Designing a minibinder against ribosomal protein bL9

The target is large ribosomal subunit protein bL9 from Planctomycetota.

Target sequence: MKVLELLLVQDVPKLGRKGEIVKVKNGYGRNFLLPNKMASTVTKESLRQLEVEKKRQLQLELAKKEELKKMAKVLEVSTCNIEIKANEEGKLFGSISYATISEVFQKMGFDVKAEDIELEDASRYPIKELGIFPIQIRLHPEITAKGKVWVVPETES

Starting binder sequence: SEEEVFQMFLSMFEDILEQAQKIEDPELIQGANLGIDVLQRFHKKGRSVKRNAKVFMKLYRQAKAMLEERIAELAAQ

Here is the predicted structure of the unmutated complex.
């Protein structure tokens, strides 16, 4: 039985992922994978290009992680300040959500999404009182920034 | 008196600011300045700090706790 070694140029379900070298029956490779541009022939040049692309991808990933680590350090020394109406006991008339906190960080120049923010003490969410609230911001599966939200009384009345 | 209560809280937050500056903690410096700014704006606009004393005391106690925690962390290094 003849087999054909092909380099996948896209993910192929149940066969492999982009960049993998697979052994397939000759007809499947020649009549399906190659014509549909799902694979290419394995050559010294295609293997060399695969190695170059893998090294480039690794360099991009390392650079992104380094950028996110720097962002985390800046976030940890920054304050998220929210001025809001409250009664004399410090209770808010409404509440503060992660969406509101995200909007403040975005105004400060940080691309922080609401889904990536979590109060360290989940029982204090939603925020219904003035105070200082420790949060965690997930920037990457391996990188989490610790910050604080300062909820202070609004001065405009 | 309203002026006495305002000056009391102002002094309290200024003490936090001074200590935050000595340990060079930028978050606490920003937080203390925020507290001072809010106090001064309340006073300038005629809003009673005395009637809101519970709010300012709560913010002070939380900021003070942060300062003490940071000082303890530095001493453990």
């Amino acid at each position: 039985m003849k087999v054909l070694e092909l380099l996948l140029v896209q993910d192929v379900p149940k066969l492999g992922r982009k960049g993998e070298i697979v052994k397939v029956k000759n007809g499947y490779g020649r009549n399906f994978l190659l014509p549909n541009k799902m694979a290419s022939t394995v050559t010294k040049e295609s293997l060399r290009q695969l190695e170059v692309e893998k090294k480039r991808q690794l360099q991009l990933e390392l650079a992104k992680k380094e950028e996110l680590k720097k962002m985390a350090k800046v976030l940890e020394v920054s304050t998220c300040n929210i001025e809001i109406k409250a009664n004399e006991e410090g209770k808010l008339f409404g509440s503060i959500s992660y969406a509101t906190i995200s909007e403040v960080f975005q105004k400060m120049g940080f691309d922080v999404k609401a889904e990536d923010i979590e109060l360290e003490d989940a029982s204090r969410y939603p925020i219904k009182e003035l105070g200082i609230f420790p949060i965690q911001i997930r920037l990457h599966p391996e990188i989490t920034a610790k910050g604080k939200v300062w909820v202070v009384p609004e001065t405009e009345s | 008196s309203e002026e006495e209560v305002f000056q009391m809280f102002l002094s309290m937050f200024e003490d936090i600011l001074e200590q935050a500056q000595k340990i060079e903690d930028p978050e606490l410096i920003q937080g203390a300045n925020l507290g001072i700014d809010v106090l001064q704006r309340f006073h300038k606009k005629g809003r009673s700090v005395k009637r809101n004393a519970k709010v300012f005391m709560k913010l002070y106690r939380q900021a003070k706790a942060m300062l003490e925690e940071r000082i303890a962390e530095l001493a453990a290094q």

All structures and binding outcomes here are predictions drawn from computer models of the target with its binder, not measurements.

Design 1. R41->K and F42->L, both in the binder's second helix, are together predicted to diminish binding sharply. In the starting design, R41 forms a salt bridge with target E83 and a hydrogen bond with T155, while F42 rests against target P153 and T155. The mutant cannot be placed reliably, so its contacts are unknown. Lysine offers fewer hydrogen-bonding options than arginine, and leucine less surface than phenylalanine; either could matter. The starting design remains the current lead.

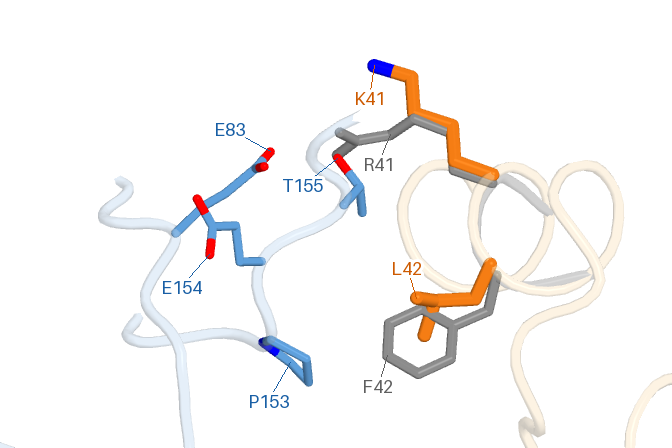
R41->K and F42->L beside target E83, P153, E154 and T155, with old side chains in gray, new ones in orange and target residues in blue. These views use one predicted model apiece and draw its polar contacts as dashes; the text follows the consensus of the predictions, so the two can differ.

Design 2. With V55->Y in the third helix, the binder is far less likely to bind, by the model. V55 sits against target L130 and P153, nonpolar neighbors that suit a small branched side chain. No dependable arrangement emerges with tyrosine, which suggests that its ring is too large for the space. V55 stays.

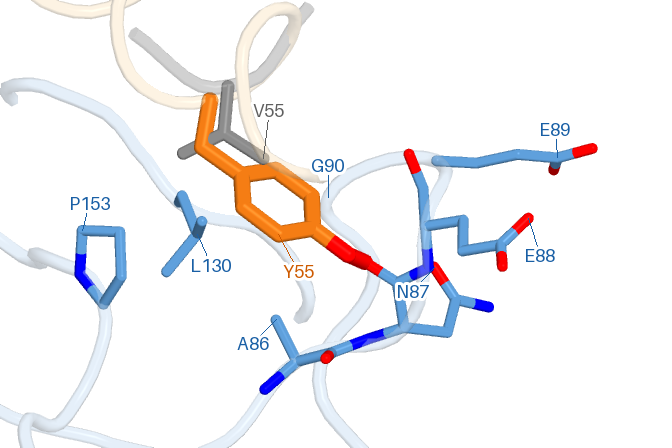
V55->Y near target E88, E89, L130 and P153.

Design 3. E27->Q in the second helix is expected to enhance affinity. E27 lies against target T79 and forms a salt bridge with K148. Glutamine replaces that bridge with a hydrogen bond, adds hydrogen bonds to the backbone of target E76 and S78, and also contacts V77 and G147. Its amide can donate hydrogen bonds as well as accept them, which plausibly serves this stretch of backbone better than a carboxylate. Elsewhere, binder M66 trades contact with target W150 for P134. This design becomes the current lead.

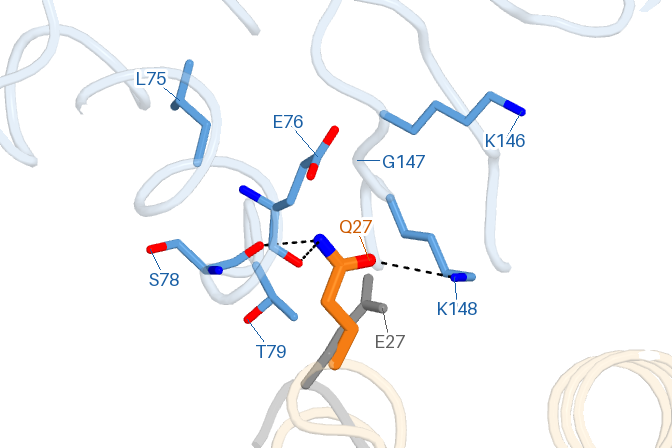
E27->Q among target E76, S78, T79, G147 and K148.

Design 4. The pair P26->A and G35->M, in the second helix, is predicted to boost binding. Alanine keeps proline's contact with target V77. G35 has no lasting contact, whereas methionine reaches target W150 and V152. Binder F56 also meets target P153, and Q27 now bonds to the backbone of target K148 instead of its side chain, while binder V38 and Q62 lose touch with V152 and G131, respectively. Covering a hydrophobic patch is an attractive explanation, but both mutations may also steady the helix, and neither is tested alone. Both join Q27 in the current lead.

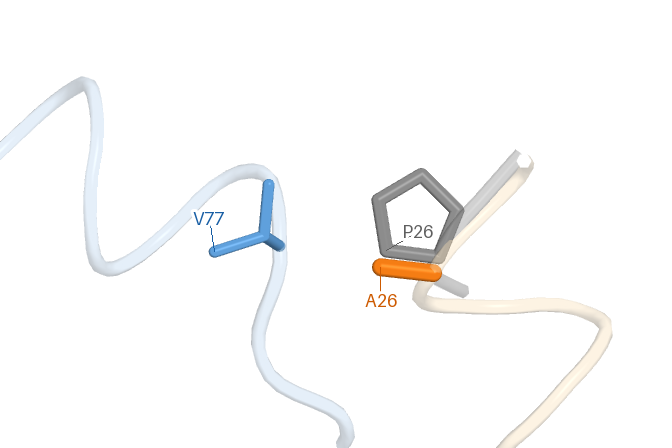
P26->A next to target V77.

Design 5. S1->G leaves predicted affinity essentially unchanged. Neither residue holds a contact with the target from this position at the binder's N-terminus, so the interface has little to gain or lose. The current lead keeps S1.

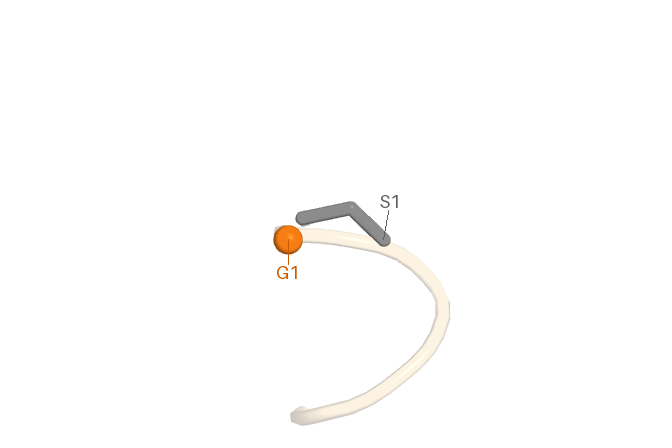
S1->G, with no target residue close enough to draw.

Design 6. Combining R47->M and I71->K makes the binder about as likely to bind as the current lead, by the model. R47, in the loop after the second helix, hydrogen-bonds to the backbone of target E154. Methionine instead lies along T155 and E156, and binder K45 gains a hydrogen bond to the backbone of target E156, so the changes may balance. Binder A63 also touches target W150. Position 71, in the third helix, is out of contact before and after. Neither mutation is kept.

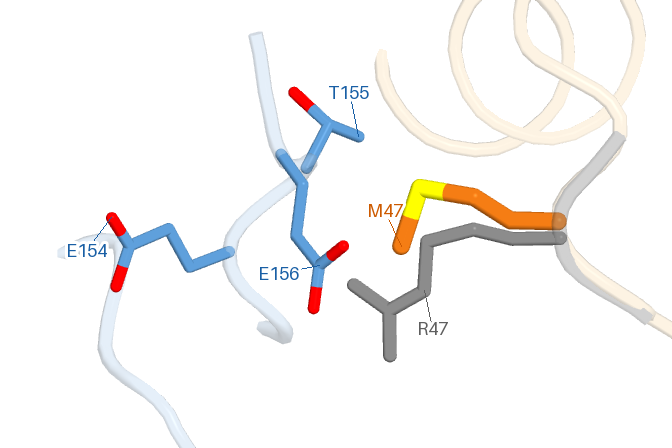
R47->M alongside target E154, T155 and E156.

Design 7. G31->N with F42->P is expected to reduce affinity greatly. Both are in the second helix, where G31 only grazes target W150 and F42 covers P153 and T155. The model settles on no trustworthy complex. Proline removes the aromatic ring and tends to break a helix, while asparagine may crowd the close approach that glycine allows. F42 has now been replaced in two designs with large predicted losses, though never alone. The current lead stands.

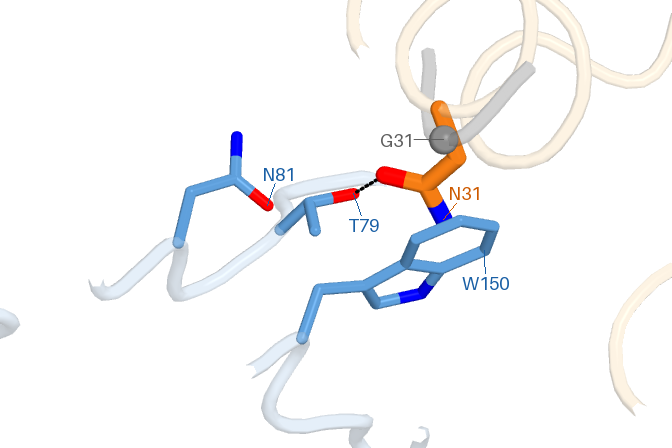
G31->N facing target T79, N81 and W150.

Design 8. E2->D in the first helix has no appreciable effect on predicted binding. The shorter side chain keeps the charge, and neither version engages the target. The contact between binder A63 and target W150 appears again, with no evident benefit. E2 is retained.

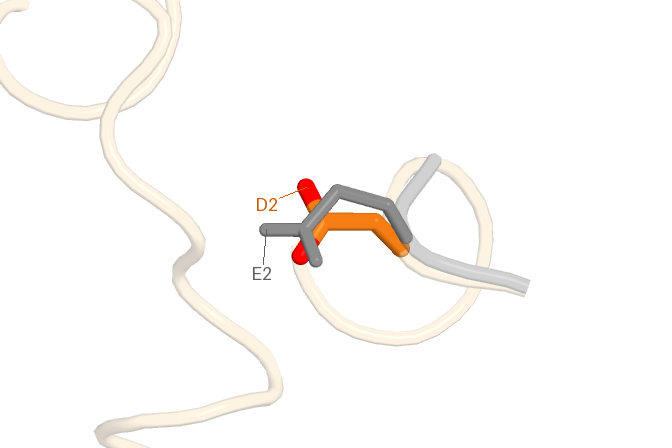
E2->D, with no target residue near enough to show.

Design 9. A steep drop in binding is predicted for L34->D in the second helix. L34 fits against target N81 and V152. Aspartate still meets N81 and gains a hydrogen bond to T79, but loses V152, and binder Q30 loses its hydrogen bond to the backbone of target V77. The new bond apparently cannot make up for placing a charge on a partly hydrophobic surface, near the acidic target E83. L34 stays.

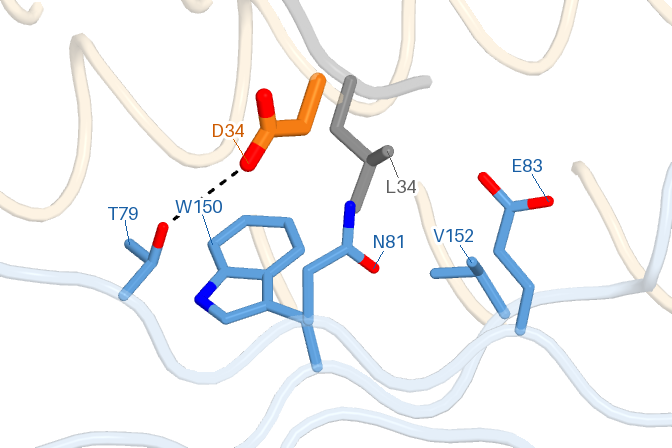
L34->D amid target T79, N81, E83, W150 and V152.

Design 10. S1->G and I71->K together are expected to leave affinity about where it is. As in their earlier appearances, neither the terminal glycine nor the third-helix lysine makes a persistent target contact. The current lead is unchanged.

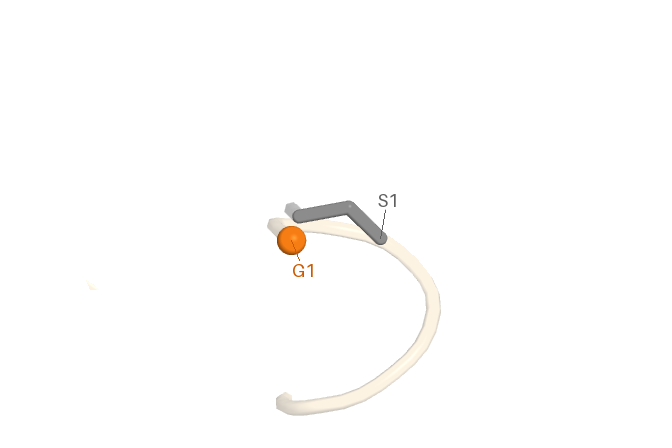
S1->G, with no target residue within drawing range.

Design 11. V38->A plus R51->Y makes the binder much less likely to bind, by the model. In the second helix, V38 contacts target P153, but alanine only brushes T155. In the following loop, tyrosine still lies against target E88 but cannot form the salt bridge that R51 makes. Binder R41 also loses its hydrogen bond to target T155, though Q30 gains one to the backbone of T79. Lost nonpolar contact and lost charge pairing are both plausible causes, and this design cannot separate them. Both mutations are dropped.

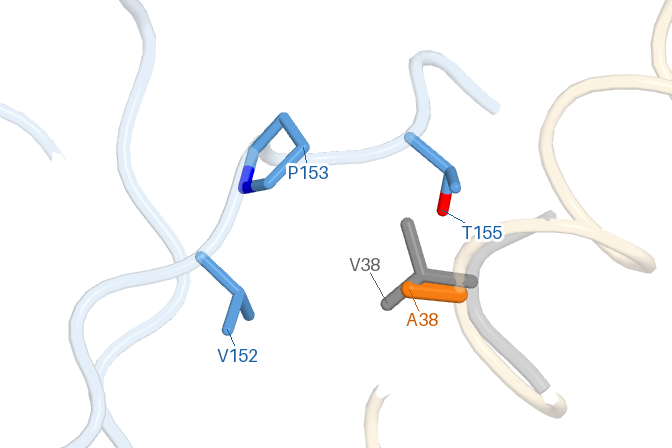
V38->A near target V152, P153 and T155.

Design 12. Predicted binding holds steady with Q40->N. Although it belongs to the second helix, which supplies much of the interface, position 40 makes no sustained target contact with either amide. Q40 remains in the current lead.

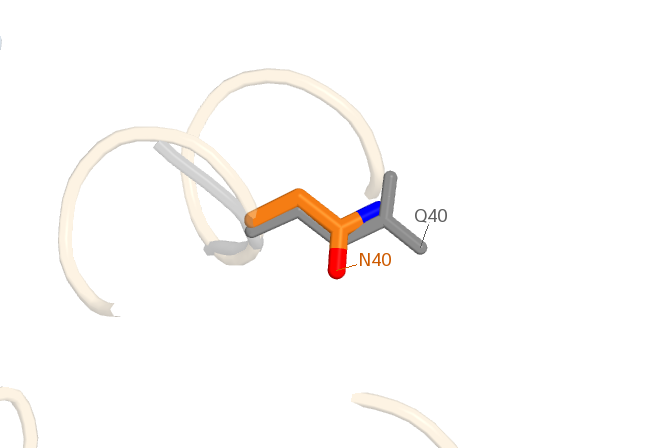
Q40->N, with no target residue close enough to appear.

Design 13. R47->M on its own is expected to neither enhance nor reduce affinity noticeably. The loop again exchanges a hydrogen bond to the backbone of target E154 for contact with T155 and E156. Binder K45 again bonds to the backbone of target E156, while V38 slips away from P153. The arginine's hydrogen bond thus appears replaceable, but methionine offers no advantage and is not adopted.

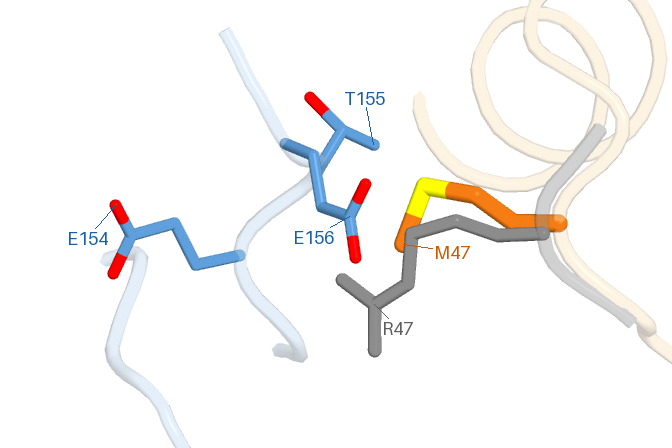
R47->M beside target E154, T155 and E156.

Design 14. G31->M and L34->F, a turn apart in the second helix, are predicted to diminish binding substantially. Methionine reaches target T79, I132 and W150, and phenylalanine adds E83 to leucine's contacts with N81 and V152. However, binder A26 leaves target V77, and binder Q27 and Q30 lose their hydrogen bonds to the backbone of K148 and V77, respectively. The added bulk may lever the start of the helix away from the target, although neither mutation can be singled out. The current lead keeps G31 and L34.

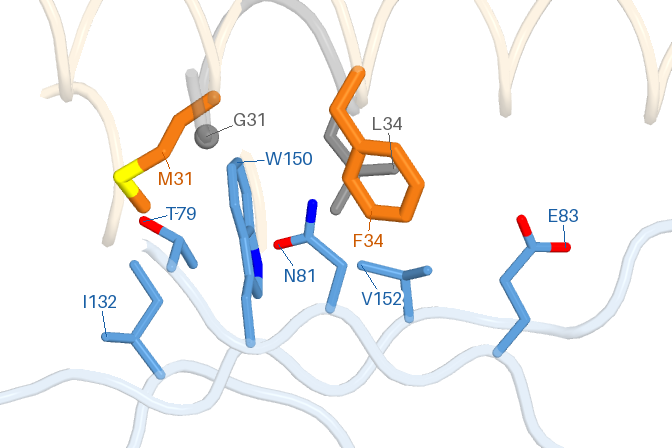
L34->F and G31->M against target T79, N81, E83, I132, W150 and V152.

Design 15. With V38->I and R47->M, expected affinity stays level with the current lead. Isoleucine in the second helix contacts target E83, V152 and T155 in place of P153, and the loop methionine touches T155 instead of bonding to E154. Since R47->M alone is also neutral, position 38 seems to tolerate a slightly larger branched side chain. Neither mutation is carried forward.

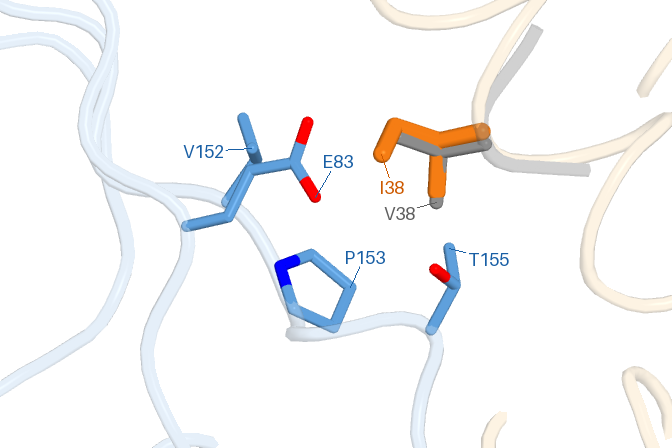
V38->I among target E83, V152, P153 and T155.

Design 16. A26->R and M66->A produce no clear change in predicted binding. At the start of the second helix, arginine keeps the contact with target V77, as proline and alanine do. In the third helix, M66 spans target I132, P134 and K148, whereas alanine only skims K148; binder A63 picks up W150. The contacts do not explain why losing so much surface costs so little. The current lead is retained.

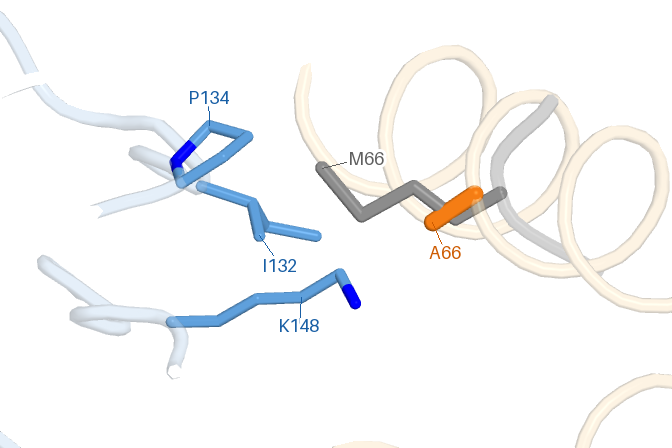
M66->A near target I132, P134 and K148.

The best design overall is design 4, which carries P26->A, E27->Q and G35->M. It is predicted to bind far more strongly than the starting design, and its interface is modeled with confidence.

Final binder sequence: SEEEVFQMFLSMFEDILEQAQKIEDAQLIQGANLMIDVLQRFHKKGRSVKRNAKVFMKLYRQAKAMLEERIAELAAQ

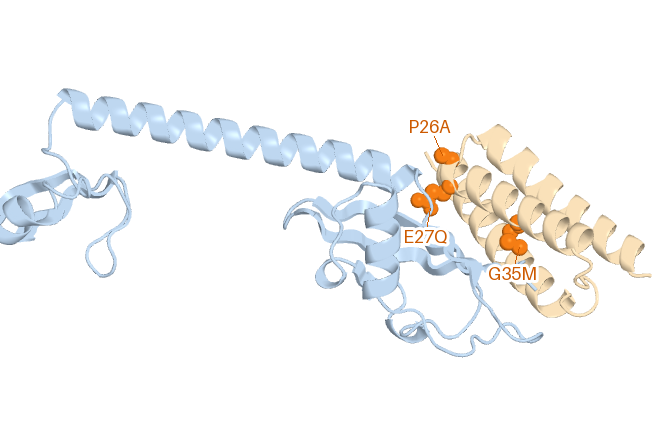
The final complex, with the target in pale blue, the binder in pale orange and the side chains that differ from the start as orange spheres.

The predictions favor a binder whose second and third helices lie across the target's C-terminal region. The clearest single preference is glutamine over glutamate at binder position 27, which together with Q30 hydrogen-bonds to the target backbone from E76 to S78. Nonpolar side chains of moderate size suit the surface formed by target L130, W150, V152 and P153: leucine at 34, methionine at 35 (favored together with A26), valine or isoleucine at 38, and valine at 55. Around these, binder R41, K45, R51, K54 and K58 pair with target E83, E156, E88, E89 and E129, respectively. R41, F42, R51 and G31 are best retained, although the evidence for each comes only from paired mutations.

The predictions disfavor an acid at binder position 34, tyrosine at 55, proline at 42 alongside N31, added bulk at both 31 and 34, and trimming V38 while removing the charge at 51. The substitutions tried at positions 1, 2, 40, 47 and 71, and the pairing of R26 with A66, make little difference to predicted binding.